Target, a DDE-type integrase/transposase/recombinase from Leuconostoc: MWVADVTYIQMPGDSHLYLGTVFDPEARNVLSHKVSTVRDGQFVADILTDALKHHDAPRYLHTDMGSEYTSSTFDEVMQKHQIRHSYSKKRHPYDNARIEAFHSILKRELIHPNQFSSKFELIARVAWYINWFNTKQINLIA

Starting design, a 64-residue minibinder: DLEELMKSFVSVALENVENPEEGLKEGAKILYKVVSQYISEEEAKKFVEEFKKEYKEAVKERNQ

Structure prediction before any mutation:
């Protein structure tokens, strides 16, 4: 099962960006991410499509009931790959906690301590952080 | 702007990796994953080759 979510990143000048992620809670890996100024159905569909380029489709994908995840655009990707939607936190409390913890740690360690000069700097630093999280997280825990 | 993105990746790679060979390899890998979401695989490969050139130049400047 995979979990997907979108979080806000506060930017200077009352602007903000969205970080969307697709996460495998069993592997404890971020499978795909994207930073964008919009959070529509295409945004989350692109993230899921990218994860599916590199990984076998899960049987279930867990999301909230946000309009991006209930959109026809997102649903088309789900149906194409025969993925079932899961919305119930009762079945997956630990899996939800892991993606929420990832977003919280990313904000605390990377986002809040820094001021980014541009969207492109943010994109680069988030990509580097996620690569580190996926490849070297166990070294920091140990 | 893809050129600004490339410059950001060079800066972040230099900041995060002391070994230039590792920084080049990891930075190229990460950049390819990011830009292939926006441009074709052929264009992404060309963009990554330009990153490698810029990274090597930045390493030379750091060592001077």

All structures and binding outcomes here are computational predictions, and none comes from an assay.

The site spans a target helix containing Phe120, Ile123, Ala124, Arg125, Ala127, Trp128 and Asn131, a strand carrying His33 and Lys34, and Asp50 in another helix. Binder helix 1 lies along the target from Phe120 to Trp128. Binder helix 2 meets target Ala127, Trp128 and Asn131, then reaches the strand and Asp50. Each mutant is built on the best design so far, the incumbent.

## Mutant 1: A13V/V17L

So here's the deal with A13V/V17L: it is predicted to bind far worse than the starting design. Binder Ala13 in helix 1 and Val17 in the following loop both rest against target Trp128. With both enlarged, the binder cannot be placed reliably. Crowding around the indole ring is plausible, though neither swap is isolated.

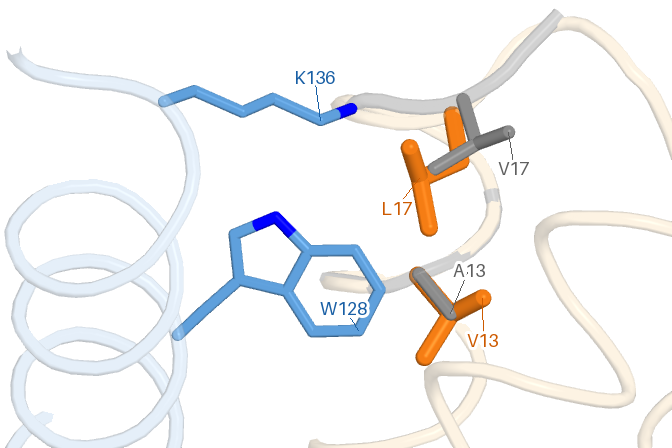
A13V/V17L laid onto the earlier pose, with old side chains in gray, new ones in orange, and target Trp128 and Lys136 in blue. These views use one predicted model apiece and draw its polar contacts as dashes; the text counts only contacts that most of the models share.

## Mutant 2: I30L

Checked in silico, I30L looks like a wash. In binder helix 2, Ile30 touches target Ala127, Trp128 and Asn131. Leucine gives up Ala127 but keeps the others, and its matching size and hydrophobicity probably explain the tolerance. Ile30 stays.

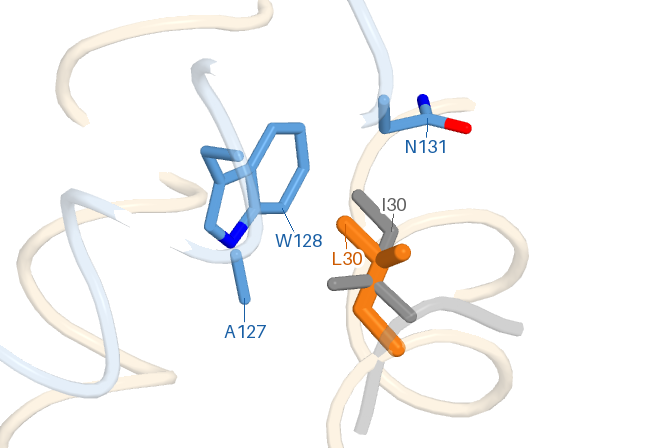
I30L beside target Ala127, Trp128 and Asn131.

## Mutant 3: Q37I

Introduced into the binder, Q37I gives a predicted affinity that is severely compromised. Gln37 in binder helix 2 hydrogen-bonds to the target's His33 backbone and to Asp50. Isoleucine lies against target Lys34 and Asp50, but its side chain cannot form hydrogen bonds. Nonpolar contact seems a poor substitute at this polar patch.

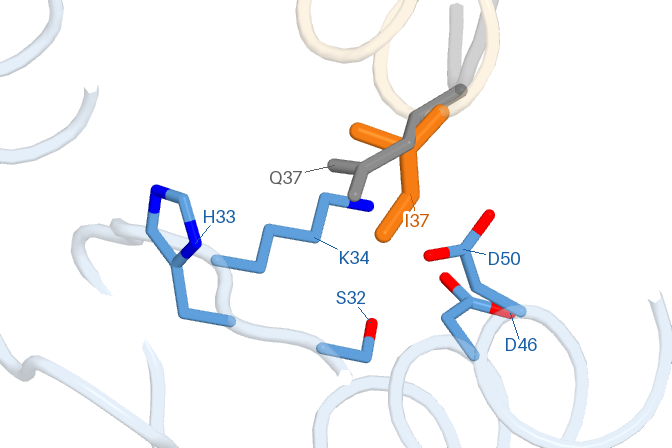
Q37I with target His33, Lys34 and Asp50.

## Mutant 4: D1N/Q37L

Carrying D1N/Q37L, the modelled complex appears far less stable than the incumbent. The binder's terminal Asp1 originally touches target Phe120, but the mutant has no dependable pose from which to read new contacts. Leucine cannot supply the hydrogen bonds of binder Gln37, which fits the Q37I result, although D1N may contribute.

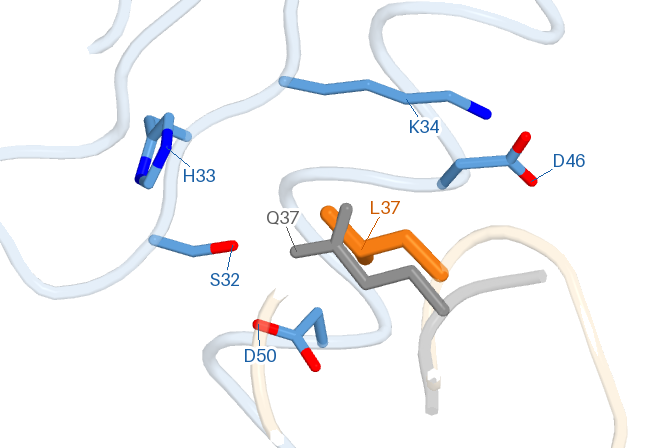
Q37L near target His33, Lys34 and Asp50.

## Mutant 5: K29R/Q37G/Y38F

The K29R/Q37G/Y38F mutant's predicted affinity decreases. Along binder helix 2, Arg29 turns a glancing contact with target Asn131 into a hydrogen bond, and Phe38 keeps target Lys34 while adding Asp46. Gly37, however, only grazes target Asp50 and Lys53. Losing the glutamine's hydrogen bonds probably outweighs the additions.

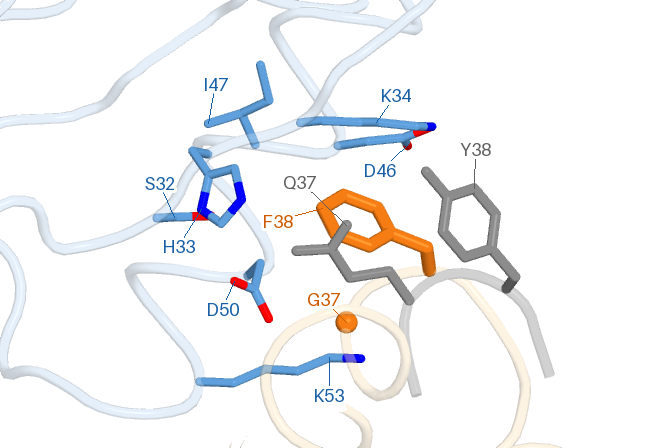
Y38F and Q37G with target His33, Lys34, Asp46, Asp50 and Lys53.

## Mutant 6: V17A

Here's the deal with V17A: it is predicted to bind better, and it becomes the incumbent. This binder loop residue contacts target Trp128 as either valine or alanine, so the contacts alone do not explain the gain. A smaller side chain may sit more comfortably against the ring, consistent with the poor showing of A13V/V17L.

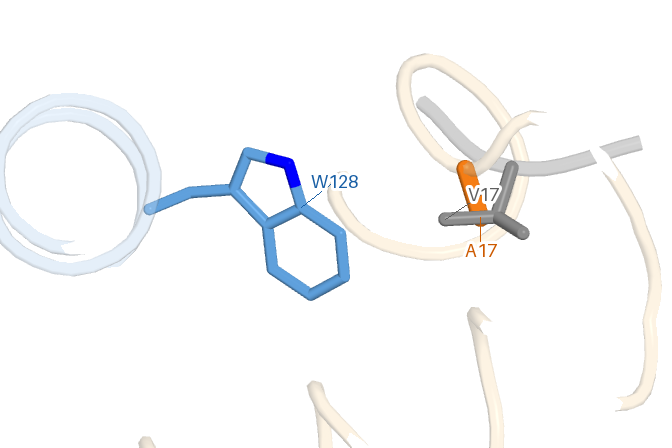
V17A beside target Trp128.

## Mutant 7: N16V/K29N/Q37D

Checked in silico, N16V/K29N/Q37D looks like a major downgrade. In the incumbent, binder Asn16 leans on target Trp128, Lys29 skims target Asn131 and Thr135, and Gln37 bonds to the target's His33 backbone. No trustworthy arrangement emerges for the mutant. Aspartate lacks glutamine's hydrogen-bond donor and might repel target Asp50, but any of the swaps could be responsible.

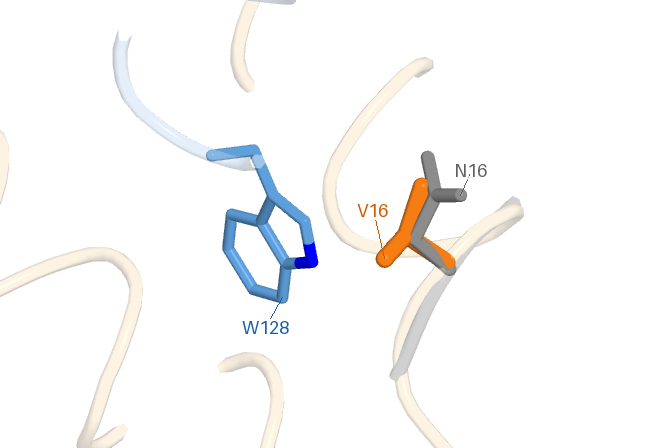
N16V laid onto the earlier pose, next to target Trp128.

## Mutant 8: L5Y/E22D

Introduced into the binder, L5Y/E22D compromises the computed affinity. In helix 1, Tyr5 keeps leucine's contacts with target Phe120 and Ile123 and adds Ala124, while binder Phe9 shifts from target Ala127 to Trp128. In helix 2, the shorter Asp22 loses glutamate's salt bridge to target Lys136. Either the rearranged packing or the missing charge pair could account for the drop.

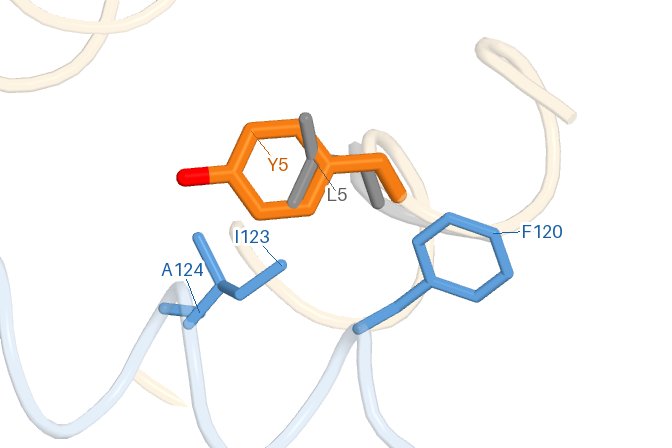
L5Y with target Phe120, Ile123 and Ala124.

## Mutant 9: I30L

Carrying I30L on top of V17A, the modelled complex appears about as stable as the incumbent. This time leucine retains target Ala127 along with Trp128 and Asn131. Binder Val34 also reaches target Ile123, and binder Tyr38 bonds to the target's Val35 backbone. These additions bring no clear benefit, and the swap is not kept.

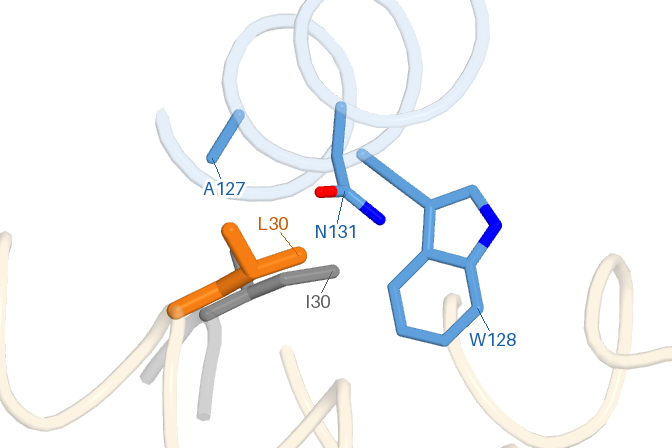
I30L against target Ala127, Trp128 and Asn131.

## Mutant 10: E26Q/Y38N

The E26Q/Y38N mutant's predicted affinity falls. In binder helix 2, Gln26 preserves glutamate's contact with target Trp128 and its hydrogen bond to Asn131. Binder position 38 goes from brushing target Val35 to brushing Lys34. Such similar contacts leave the loss unexplained.

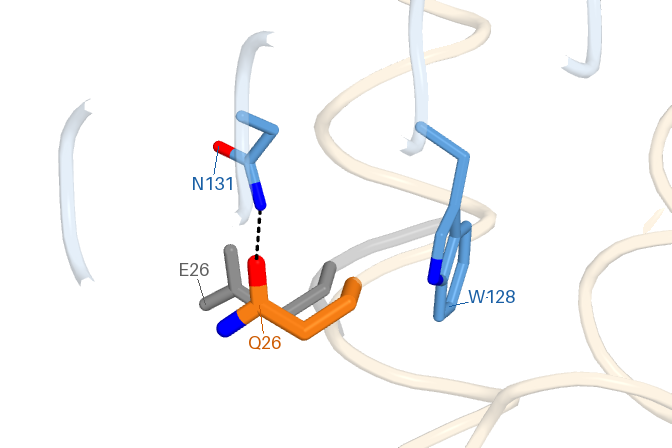
E26Q beside target Trp128 and Asn131.

## Mutant 11: N16Q/E26I

So here's the deal with N16Q/E26I: it is expected to bind better, and both swaps are carried forward. Binder position 16, in helix 1, stays against target Trp128. Binder Ile26 also keeps that contact but gives up the hydrogen bond to target Asn131. A hydrocarbon may suit the indole better than a carboxylate does, and glutamine's extra reach may help, but the two effects are not separated.

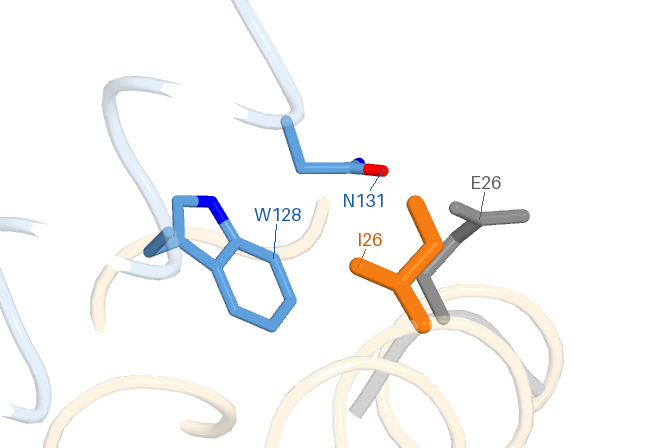
E26I with target Trp128 and Asn131.

## Mutant 12: I30L

Checked in silico on the new incumbent, I30L again looks like a wash. Both side chains meet target Ala127, Trp128 and Asn131. Having Ile26 a turn away on the binder helix reveals no preference between them, so Ile30 remains.

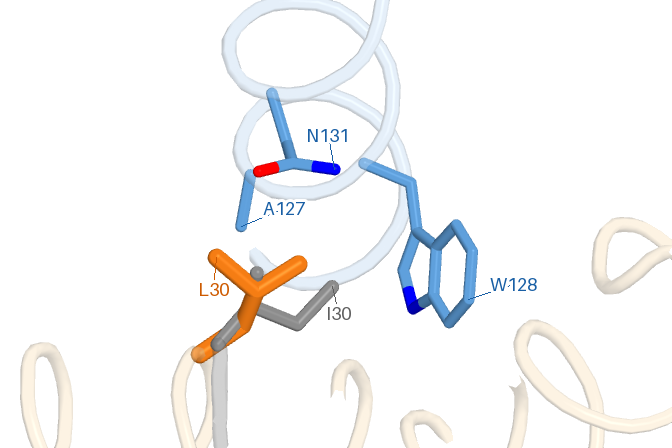
I30L near target Ala127, Trp128 and Asn131.

## Mutant 13: D1W/A13Y/E18R

Introduced together, D1W/A13Y/E18R gives a sharply reduced predicted affinity. Binder Trp1 engages target Phe120 more fully, and Tyr13 adds hydrogen bonds to the target backbone at Ala124 and Trp128. Yet binder Phe9, Val12 and Lys29 lose their respective interactions with target Ala127, Trp128 and Asn131, suggesting that the tyrosine wedges the surfaces apart. Reversing the charge at binder loop position 18 also removes a salt bridge to target Lys136.

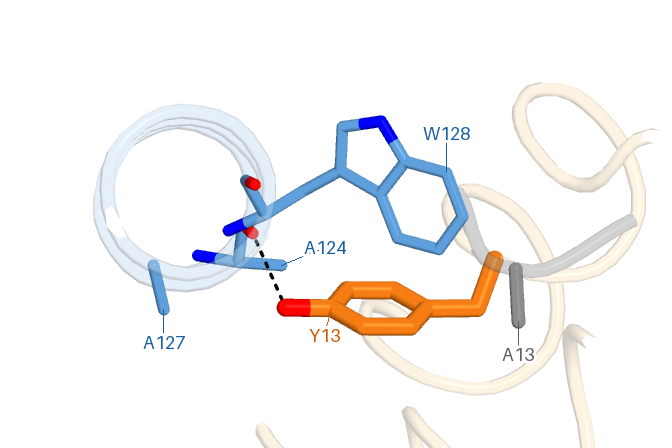
A13Y with target Ala124, Ala127 and Trp128.

## Mutant 14: F9L/V12A/I30V

Carrying F9L/V12A/I30V, the modelled complex appears much less stable than the incumbent. Each swap shrinks a hydrophobic binder side chain. Leu9 loses target Ala127, and Val30 loses target Trp128. Ala12 only skims target Arg125, where valine covers Ala124, Arg125 and Trp128. Thinner packing along the target helix is the likely cause, with each swap's share unknown.

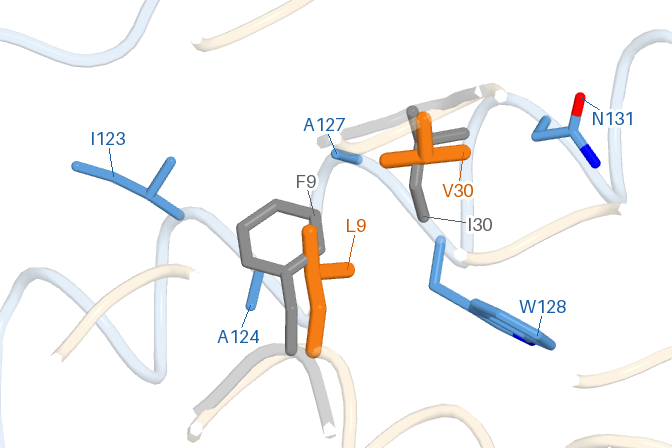
I30V and F9L with target Ala124, Ala127, Trp128 and Asn131.

## Mutant 15: D1S/E15Q/I30L

The D1S/E15Q/I30L mutant's predicted affinity increases, making it the incumbent. Binder Ser1 is as marginal against target Phe120 as aspartate, and Leu30 keeps isoleucine's partners. Gln15 in binder helix 1 actually gives up a salt bridge to target Arg125. The contacts do not explain the gain. Since I30L alone is neutral, removing one or both negative charges may be what helps.

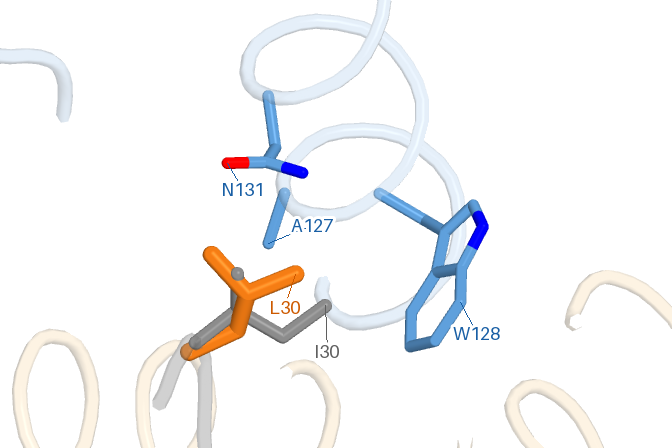
I30L alongside target Ala127, Trp128 and Asn131.

## Mutant 16: L30A

Here's the deal with L30A: it is predicted to bind far worse. Alanine still touches target Ala127 and Asn131 but falls short of Trp128. Binder Lys29 and Tyr38 also lose their hydrogen bonds to the target, and a new salt bridge from binder Lys33 to target Asp50 does not compensate. This single swap suggests that position 30 needs enough bulk to reach the tryptophan.

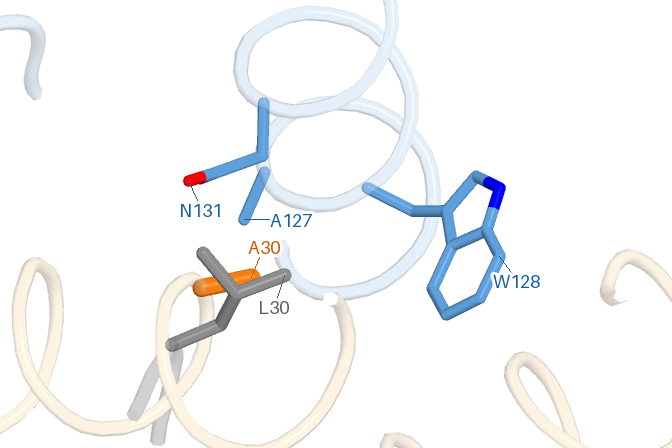
L30A with target Ala127, Trp128 and Asn131.

## Mutant 17: E18D/Y38E

Checked in silico, E18D/Y38E looks like an upgrade, and both swaps are kept. Binder Asp18 preserves the salt bridge to target Lys136. Binder Glu38 exchanges tyrosine's packing against target Lys34 and its bond to the Val35 backbone for a salt bridge with Lys34. Binder Lys33 also pairs with target Asp50. Better charge matching around the strand is a reasonable explanation, though E18D may contribute.

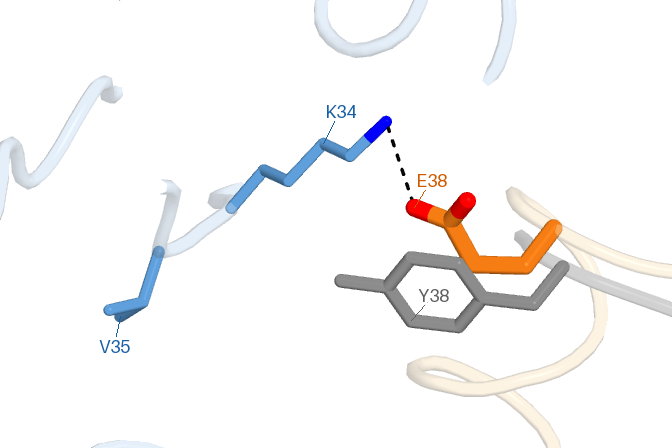
Y38E beside target Lys34 and Val35.

## Mutant 18: E4F/L5V

Introduced into binder helix 1, E4F/L5V leaves the computed affinity badly compromised. Both positions still touch target Phe120, but the shorter Val5 no longer reaches target Ile123, and the bridge from binder Lys33 to target Asp50 disappears. Valine's reduced reach and weaker helix propensity may matter, as may replacing glutamate with a bulky aromatic.

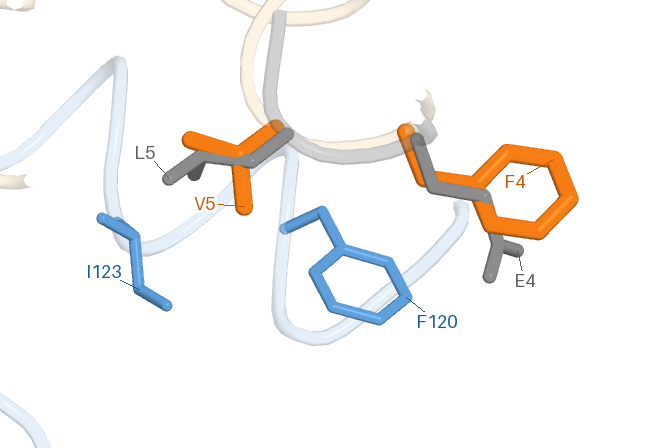
L5V and E4F with target Phe120 and Ile123.

## Mutant 19: L30I

Carrying L30I, the modelled complex appears about as stable as the incumbent. Isoleucine holds target Ala127, Trp128 and Asn131, while binder Val34 slips off target Ile123 at no evident cost. The two isomers again seem interchangeable, and Leu30 stays.

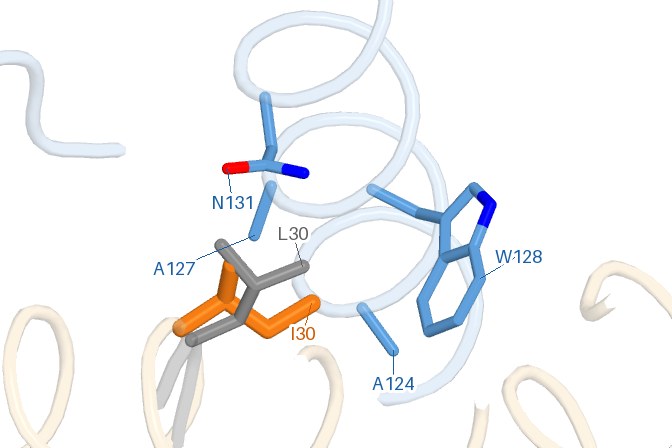
L30I with target Ala124, Ala127, Trp128 and Asn131.

## Final design

The best design overall is mutant 17, which carries D1S/E15Q/N16Q/V17A/E18D/E26I/I30L/Y38E relative to the start. It is predicted to bind far better than the starting design, and its interface is modelled with confidence.

Final sequence: SLEELMKSFVSVALQQADNPEEGLKIGAKLLYKVVSQEISEEEAKKFVEEFKKEYKEAVKERNQ

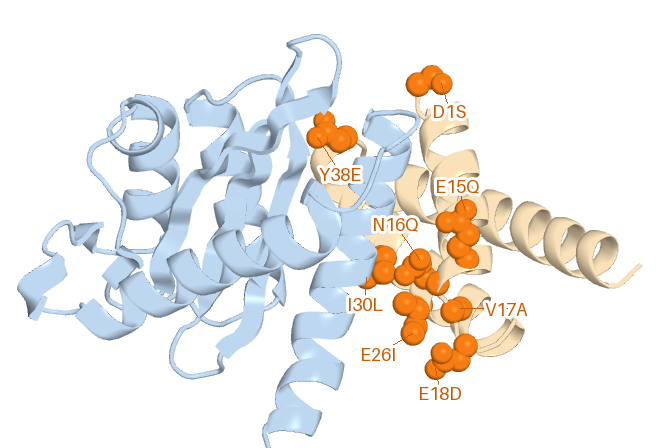
The whole final complex, with the target in pale blue, the binder in pale orange, and side chains that differ from the start as orange spheres.

## What the target wants

The predictions favor a close fit around target Trp128. That means small binder residues at 13 and 17, and leucine or isoleucine at 30. Single swaps support the choices at 17 and 30, whereas the case for Ala13 rests on combined swaps. Binder Gln16 and Ile26, favored as a pair, also line the ring. Along the same target helix, binder Leu5, Phe9 and Val12 provide hydrophobic cover, and every mutant that alters them fares worse, always with multiple swaps involved.

At the polar edges, the predictions favor binder Gln37 for its hydrogen bond to the target's His33 backbone. The best design also matches charges, pairing binder Asp18, Lys33 and Glu38 with target Lys136, Asp50 and Lys34, respectively. A salt bridge to target Arg125 appears dispensable.

The changes to avoid in the binder are replacing Gln37, shrinking position 30 and, less certainly, adding bulk at 13 or 17 or trimming the hydrophobic face of helix 1. Added contacts seem to be of little value when they displace the packing that is already there.